# Mutations in a minibinder against a DUF1643 protein

The target was a DUF1643 domain-containing protein from Pseudomonadota.

Target sequence: MQLPAWTEDGAYFPDPQHRVWLRRRLGMFGAPLVFVLYNPSKAGVENNDATARRGIGFGNAVGASDVVFVNAFTGIATDPDDLAAMDDPVGAYADHALLVAAEFCLRRGGTLVAAWGTPKGKASTRILAERRFAHILSLGLPLHVLRLTASGYPEHPLRLPADLTPVPWAFAPAAEVGITPLPGPSPR

Starting minibinder: MRELDEEVYAGAEGLPPERRRIYVLLFRYLRRFLRERGTEKDRRFLAFLMGDLPPFRPFFRRR

A model of the two together, with the target as the first chain:
Amino acid sequence: MQLPAWTEDGAYFPDPQHRVWLRRRLGMFGAPLVFVLYNPSKAGVENNDATARRGIGFGNAVGASDVVFVNAFTGIATDPDDLAAMDDPVGAYADHALLVAAEFCLRRGGTLVAAWGTPKGKASTRILAERRFAHILSLGLPLHVLRLTASGYPEHPLRLPADLTPVPWAFAPAAEVGITPLPGPSPR
Amino acid sequence: MRELDEEVYAGAEGLPPERRRIYVLLFRYLRRFLRERGTEKDRRFLAFLMGDLPPFRPFFRRR
């Protein structure tokens, strides 16, 4: 079964250095589960890596029709500092892909999950990540999370318990230290 | 570009607020592409990403 390019079961690369989405079909019914991760890794380019298998697991647990992975940065890299050193870490179509995946999600009653993790790497890399996260949050999308770190970042699915269910980010408790979730800049 | 603005808003009318917001954002990105005269590769890729969305379908001339 062929679907439009961004909705195909598989991955789409606008060029060799960027992956704008990855979709896996799980069933005929249900609603899609969409993850917004940090960036695609080289290990996940050709096959399901551990992250994709984990997201598929969460999708199956909630009876999702699809799992879709989009990214804050569409640049393919394993290390955040290497990603930041690319000519264009975000990629020309990152926001387009994010918005289209969100529309696909909402049109079908799905759940949009932020899961990009805590910024890592050198200070400049972490600042770049913070700015990108703030931009994504500024889009006003109905983001959910599986869990927030103590510092308020949406945790990456790889190491999370399999029984977590996405909750709206606005109502997600921080980890047990009681820190307020970090939604990005809070202009007032 | 007034006709494109009107087509996008008309095509998004009646949608839930969250979906309408997405369409407005996608329209802003399309306007920037038109203003900056993006490449043919960019046009083909945008057609792949958003060309099946009703407000944008006529613009991309999917064949």

All structures and binding effects described here were computed, and none was measured.

## Helix 2 beside the target's P14

In step 1, the binder mutation K41V came out behind the starting design in the prediction. K41, in helix 2, had only grazed the target's P14 and Y93, and the valine variant could not be placed reliably. Such light contacts did not explain the loss, although a long, charged side chain may suit a position near the target's acidic D15.

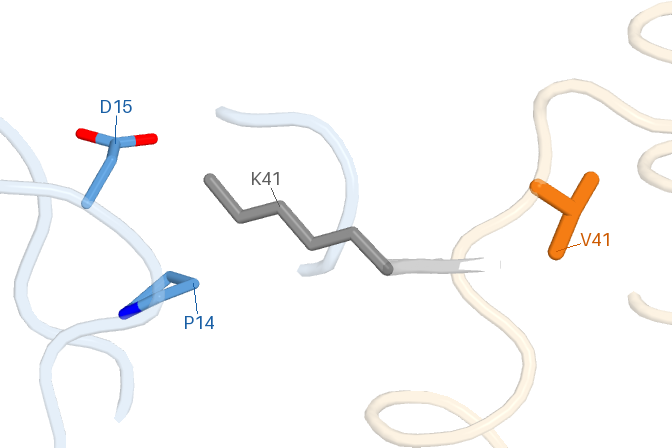
K41V is overlaid on the earlier pose near the target's P14 and D15, with the old side chain gray, the new one orange and target residues blue. Only one of the repeated predictions is pictured each time, with dashes for its possible hydrogen bonds; a bond that most other predictions lack is treated as absent in the text.

## Helix 1 along the target's L99

Step 2, I22M, underperformed in silico by a wide margin. The binder's I22 had nestled among the target's L99, A102, E103 and L141, whereas methionine left the binding mode uncertain. Both side chains are hydrophobic, so the site probably depends on shape, favoring a compact, branched residue over a longer, flexible one.

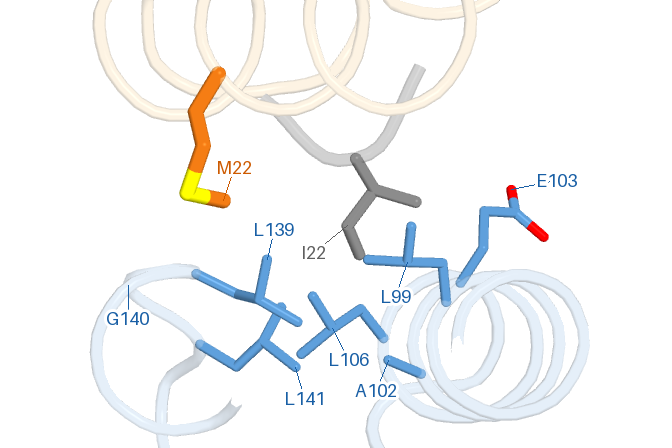
I22M is overlaid on the earlier pose among target residues including L99, A102, E103 and L141.

L25D, in step 3, was expected to reduce affinity sharply. The binder's L25 had rested against the target's L99 and L139, and no dependable pose emerged with aspartate. A carboxylate between these leucines would shed water without gaining a polar partner, a likely reason for the loss.

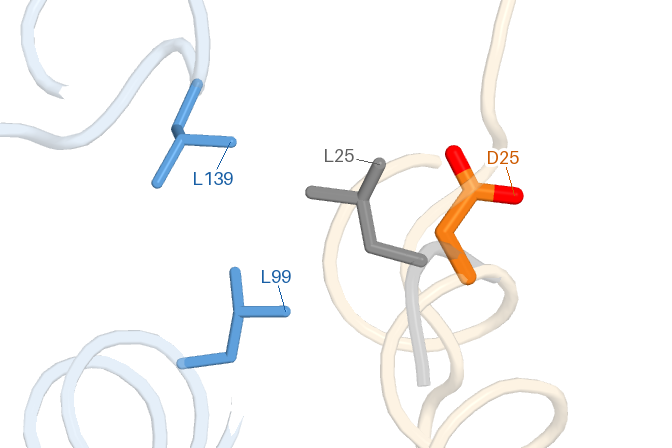
L25D is shown beside the target's L99 and L139.

## Helix 2 and the following loop

Step 4 introduced F45V, which outperformed the starting design in silico. The binder's F45 had touched the target's Y12, P14, V20 and Y93. Valine gave up V20 but kept the rest, and the binder's D42 gained packing against Y93. The smaller side chain may have let helix 2 settle more comfortably on this surface. F45V became the baseline.

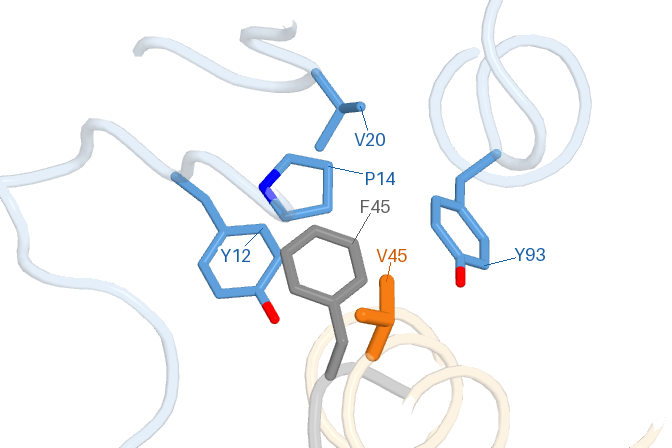
F45V is shown with the target's Y12, P14, V20 and Y93.

With G51P, step 5 came out behind in the prediction. The binder's G51, in the loop after helix 2, had made no lasting contact. Proline reached the target's V100 and E103, and the binder's L49 picked up the target's W21. However, the binder's I22 lost the target's L99, and its Y23 lost both the hydrogen bond and the packing with E103. The rigid proline seemed to gain loop contacts at the expense of more valuable ones on helix 1, and it was not kept.

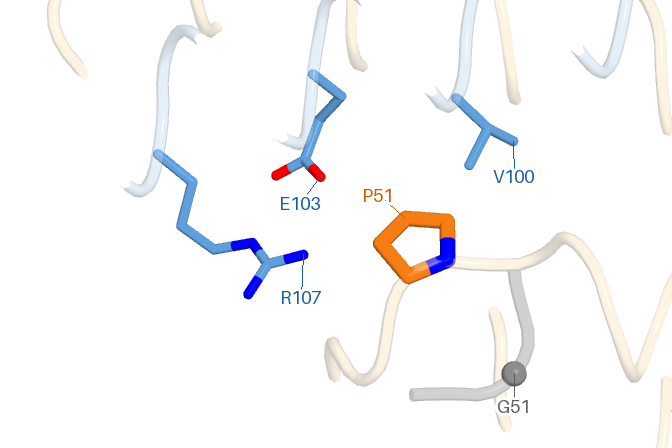
G51P is shown near the target's V100, E103 and R107, with the earlier binder overlaid on the new pose.

Step 6 combined E18A/L46I and underperformed the baseline in silico. On helix 1, the binder's E18 had leaned on the target's L106, which alanine scarcely reached. On helix 2, isoleucine kept the contact that L46 had made with the target's H96 and added Y93, while the binder's F33 lost the target's A92 and Y93. Either the shorter side chain at 18 or the altered branching at 46 could have been responsible.

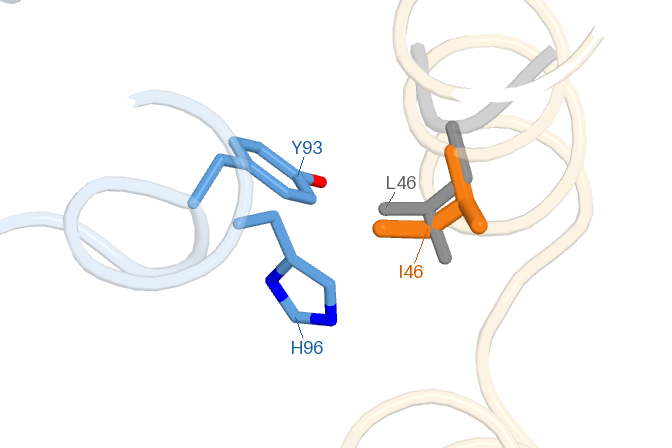
L46I is shown beside the target's Y93 and H96.

V45W, in step 7, was expected to reduce affinity. Tryptophan retained valine's contacts with the target's Y12, P14 and Y93 and extended to F13, but the binder's L49 came away from the target's A97. Valine had now done better than both phenylalanine and tryptophan, suggesting that a large ring here hinders the seating of helix 2 even when it touches more of the target.

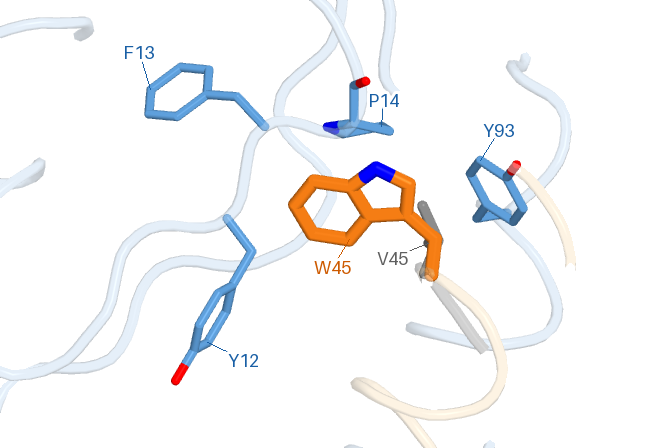
V45W is shown with the target's Y12, F13, P14 and Y93.

In step 8, D42L came out far behind in the prediction. The binder's D42 had hydrogen-bonded to the target's Y93 and lain against it, and the leucine variant had no trustworthy pose. Leucine is close to aspartate in shape but its side chain cannot form a hydrogen bond, so this polar link probably helped anchor helix 2.

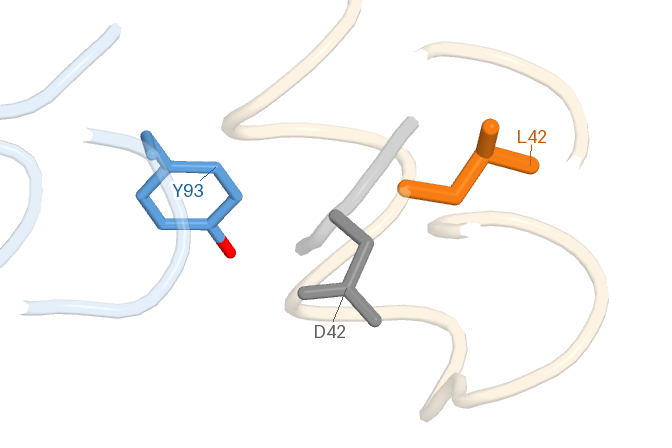
D42L is overlaid on the earlier pose next to the target's Y93.

Step 9, K41I, also underperformed heavily in silico. In this baseline, the binder's K41 formed a salt bridge with the target's D15. Isoleucine held no stable contact, and the binder shifted: its D42 lost the hydrogen bond and packing with the target's Y93, and its V45 left the target's P14. Together with K41V, this suggested that branched hydrophobic residues are poor substitutes for lysine at this polar edge.

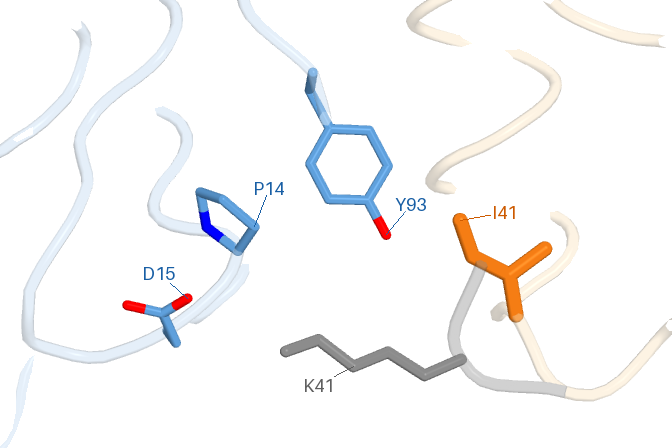
K41I is shown near the target's P14, D15 and Y93.

L46A was expected to reduce affinity in step 10. The binder's L46 had pressed against the target's H96, which alanine only brushed. The effect reached helix 1, where L26 gained the target's E103, but I22 lost the target's L99 and Y23 lost its hydrogen bond and packing with E103. Leucine's bulk may therefore help position both helices. The baseline still carried F45V alone.

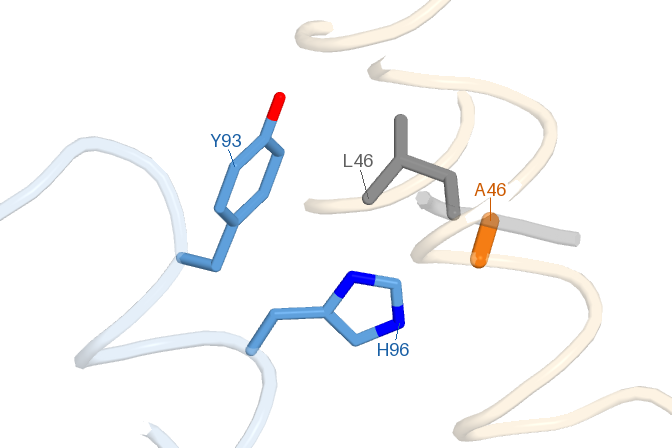
L46A is shown beside the target's Y93 and H96.

## Helix 1 from the target's L106 to Y93

Step 11 tested Y23A, which came out behind in the prediction. The binder's Y23 had lain against the target's E103 and hydrogen-bonded to it. Alanine made no persistent contact, and the binder's L49 again lost the target's A97. Tyrosine likely suits this glutamate because its ring can cover the aliphatic part of the side chain while its hydroxyl meets the carboxylate.

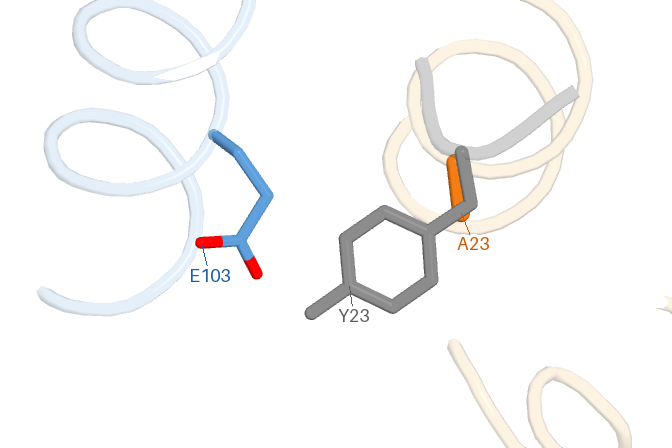
Y23A is shown opposite the target's E103.

In step 12, R21E/L26I was expected to reduce affinity substantially. The binder's R21 had hydrogen-bonded to the backbone of the target's G140, whereas glutamate, which cannot donate to a backbone carbonyl, found no regular partner. At binder position 26, isoleucine kept leucine's contact with the target's L99 but exchanged V100 for E103. The pose moved, separating the binder's I22 from L99 and costing its Y29 both packing with the target's H96 and a hydrogen bond to H135. The effects of the two mutations could not be separated.

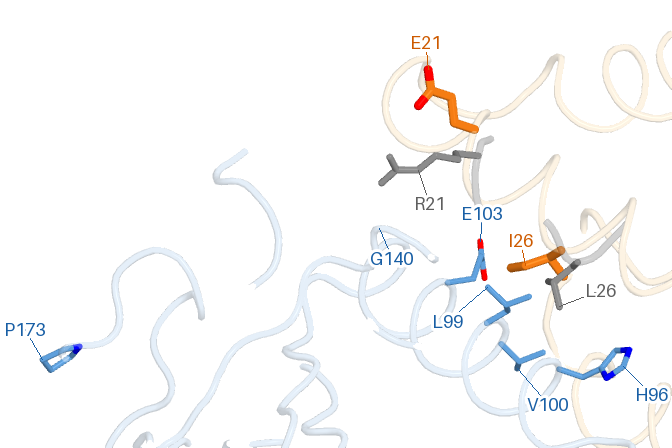
R21E/L26I is shown with target residues including H96, L99, V100, E103 and G140.

R19E/F33L, in step 13, came out ahead of the baseline in the prediction. The binder's R19 had formed a salt bridge with the target's E103 and touched L106 and R107, placing its positive charge close to that of R107. Glutamate kept only L106, giving up both the bridge and the repulsion. At binder position 33, leucine retained phenylalanine's contacts with the target's Y93 and H96 but not A92, and the binder's Y29 gained a backbone hydrogen bond with H96. Either relief of repulsion or a closer fit of helix 1 could have helped. Both mutations joined F45V in the baseline.

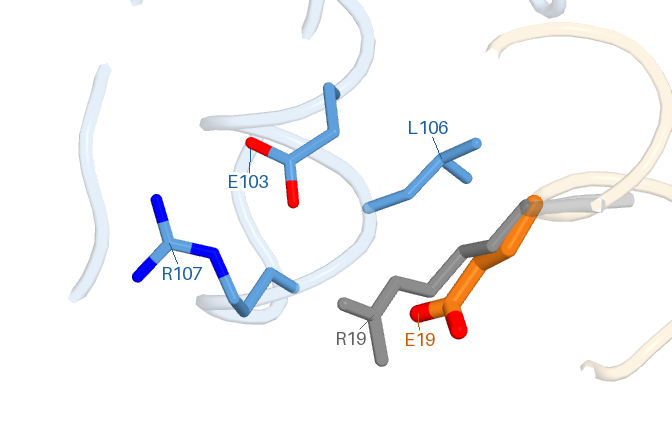
R19E is shown with the target's E103, L106 and R107.

Step 14 paired L25R/G51P and underperformed in silico by a large margin. The binder's L25 had sat against the target's L99 and L139, G51 had no consistent partner, and the variant yielded no credible pose. Proline had already been unfavorable alone, so arginine could not be assigned the whole loss. The result was nevertheless consistent with L25D, as expected if this hydrophobic patch tolerates neither charge.

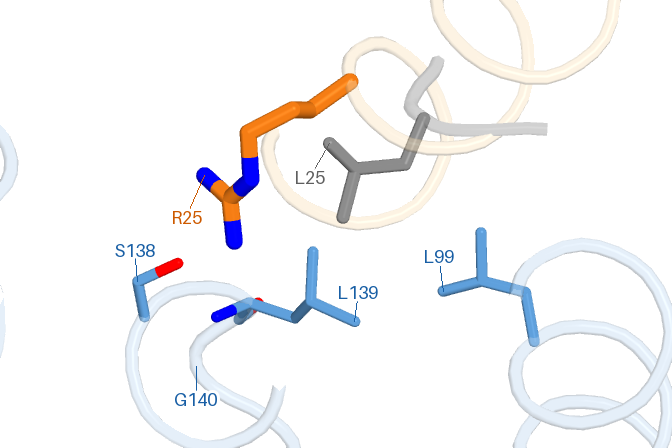
L25R is overlaid on the earlier pose near the target's L99, S138, L139 and G140.

The reversion E19R, in step 15, came out about level with the baseline in the prediction. Where the binder's E19 had touched only the target's L106, arginine restored the E103 salt bridge along with the contact and like-charge proximity to R107. The binder's F48 also gained the target's P4. Attraction and repulsion may have roughly cancelled. Because this variant retained F33L, it pointed to that mutation as the likelier source of the gain in step 13. The baseline kept E19.

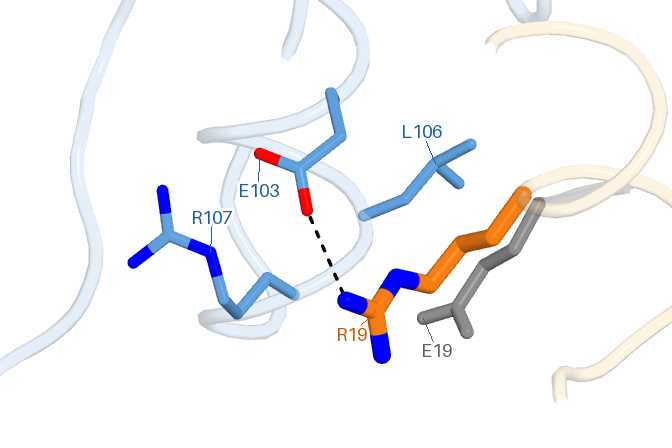
E19R is shown with the target's E103, L106 and R107.

In step 16, Y29F was expected to leave affinity essentially unchanged. Phenylalanine preserved the contacts of the binder's Y29 with the target's D95, H96, L99 and L139, including the backbone hydrogen bond with H96. The hydrogen bond to the target's H135 gave way to simple packing. The ring thus appeared to matter more than the hydroxyl, and the baseline retained Y29.

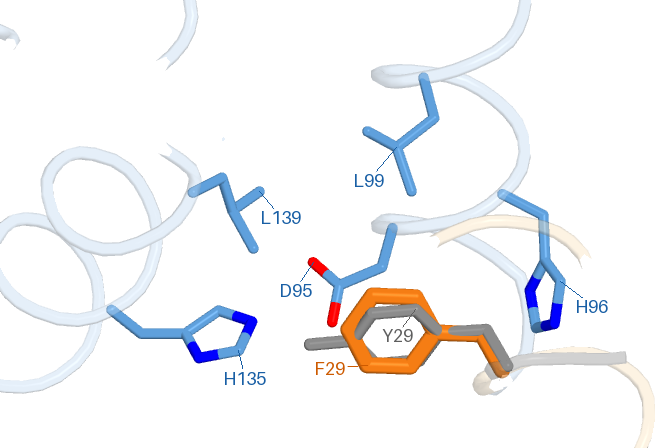
Y29F is shown among the target's D95, H96, L99, H135 and L139.

## The complex as a whole

The best design overall carried R19E/F33L/F45V. It came out far ahead of the starting design in the prediction, and its interface was modelled with confidence.

Final minibinder: MRELDEEVYAGAEGLPPEERRIYVLLFRYLRRLLRERGTEKDRRVLAFLMGDLPPFRPFFRRR

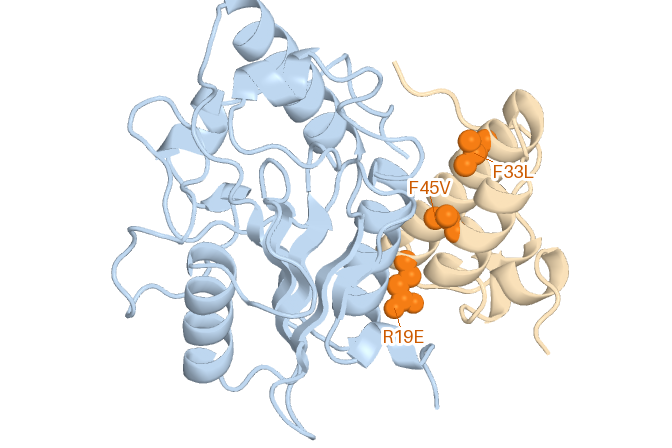
The final complex is shown with the target pale blue, the binder pale orange and the side chains of R19E/F33L/F45V as orange spheres.

## What the predictions favor

The predictions favored a hydrophobic face on binder helix 1, with I22, L25 and L26 gathered around the target's L99. Position 22 preferred isoleucine to methionine, and position 25 preferred leucine to a charged residue. Either tyrosine or phenylalanine served at binder position 29, while L46 on helix 2 supplied useful bulk against the target's H96. Near the target's Y93, moderate size did better than a large ring, with valine at binder position 45 and probably leucine at 33.

Around this core, the favored polar links were binder Y23 to target E103, binder D42 to target Y93, and binder K41 to target D15. The binder's R21, hydrogen-bonded to the target backbone at L139 or G140, may also contribute, though it was never changed alone. Binder position 19 accepted either charge.

The predictions argued against charge at binder position 25, branched hydrophobic residues at 41 or 42, alanine at 23 or 46, tryptophan at 45 and proline at 51. On this target, they favored side chains that let both helices sit well together over those that merely added local contacts.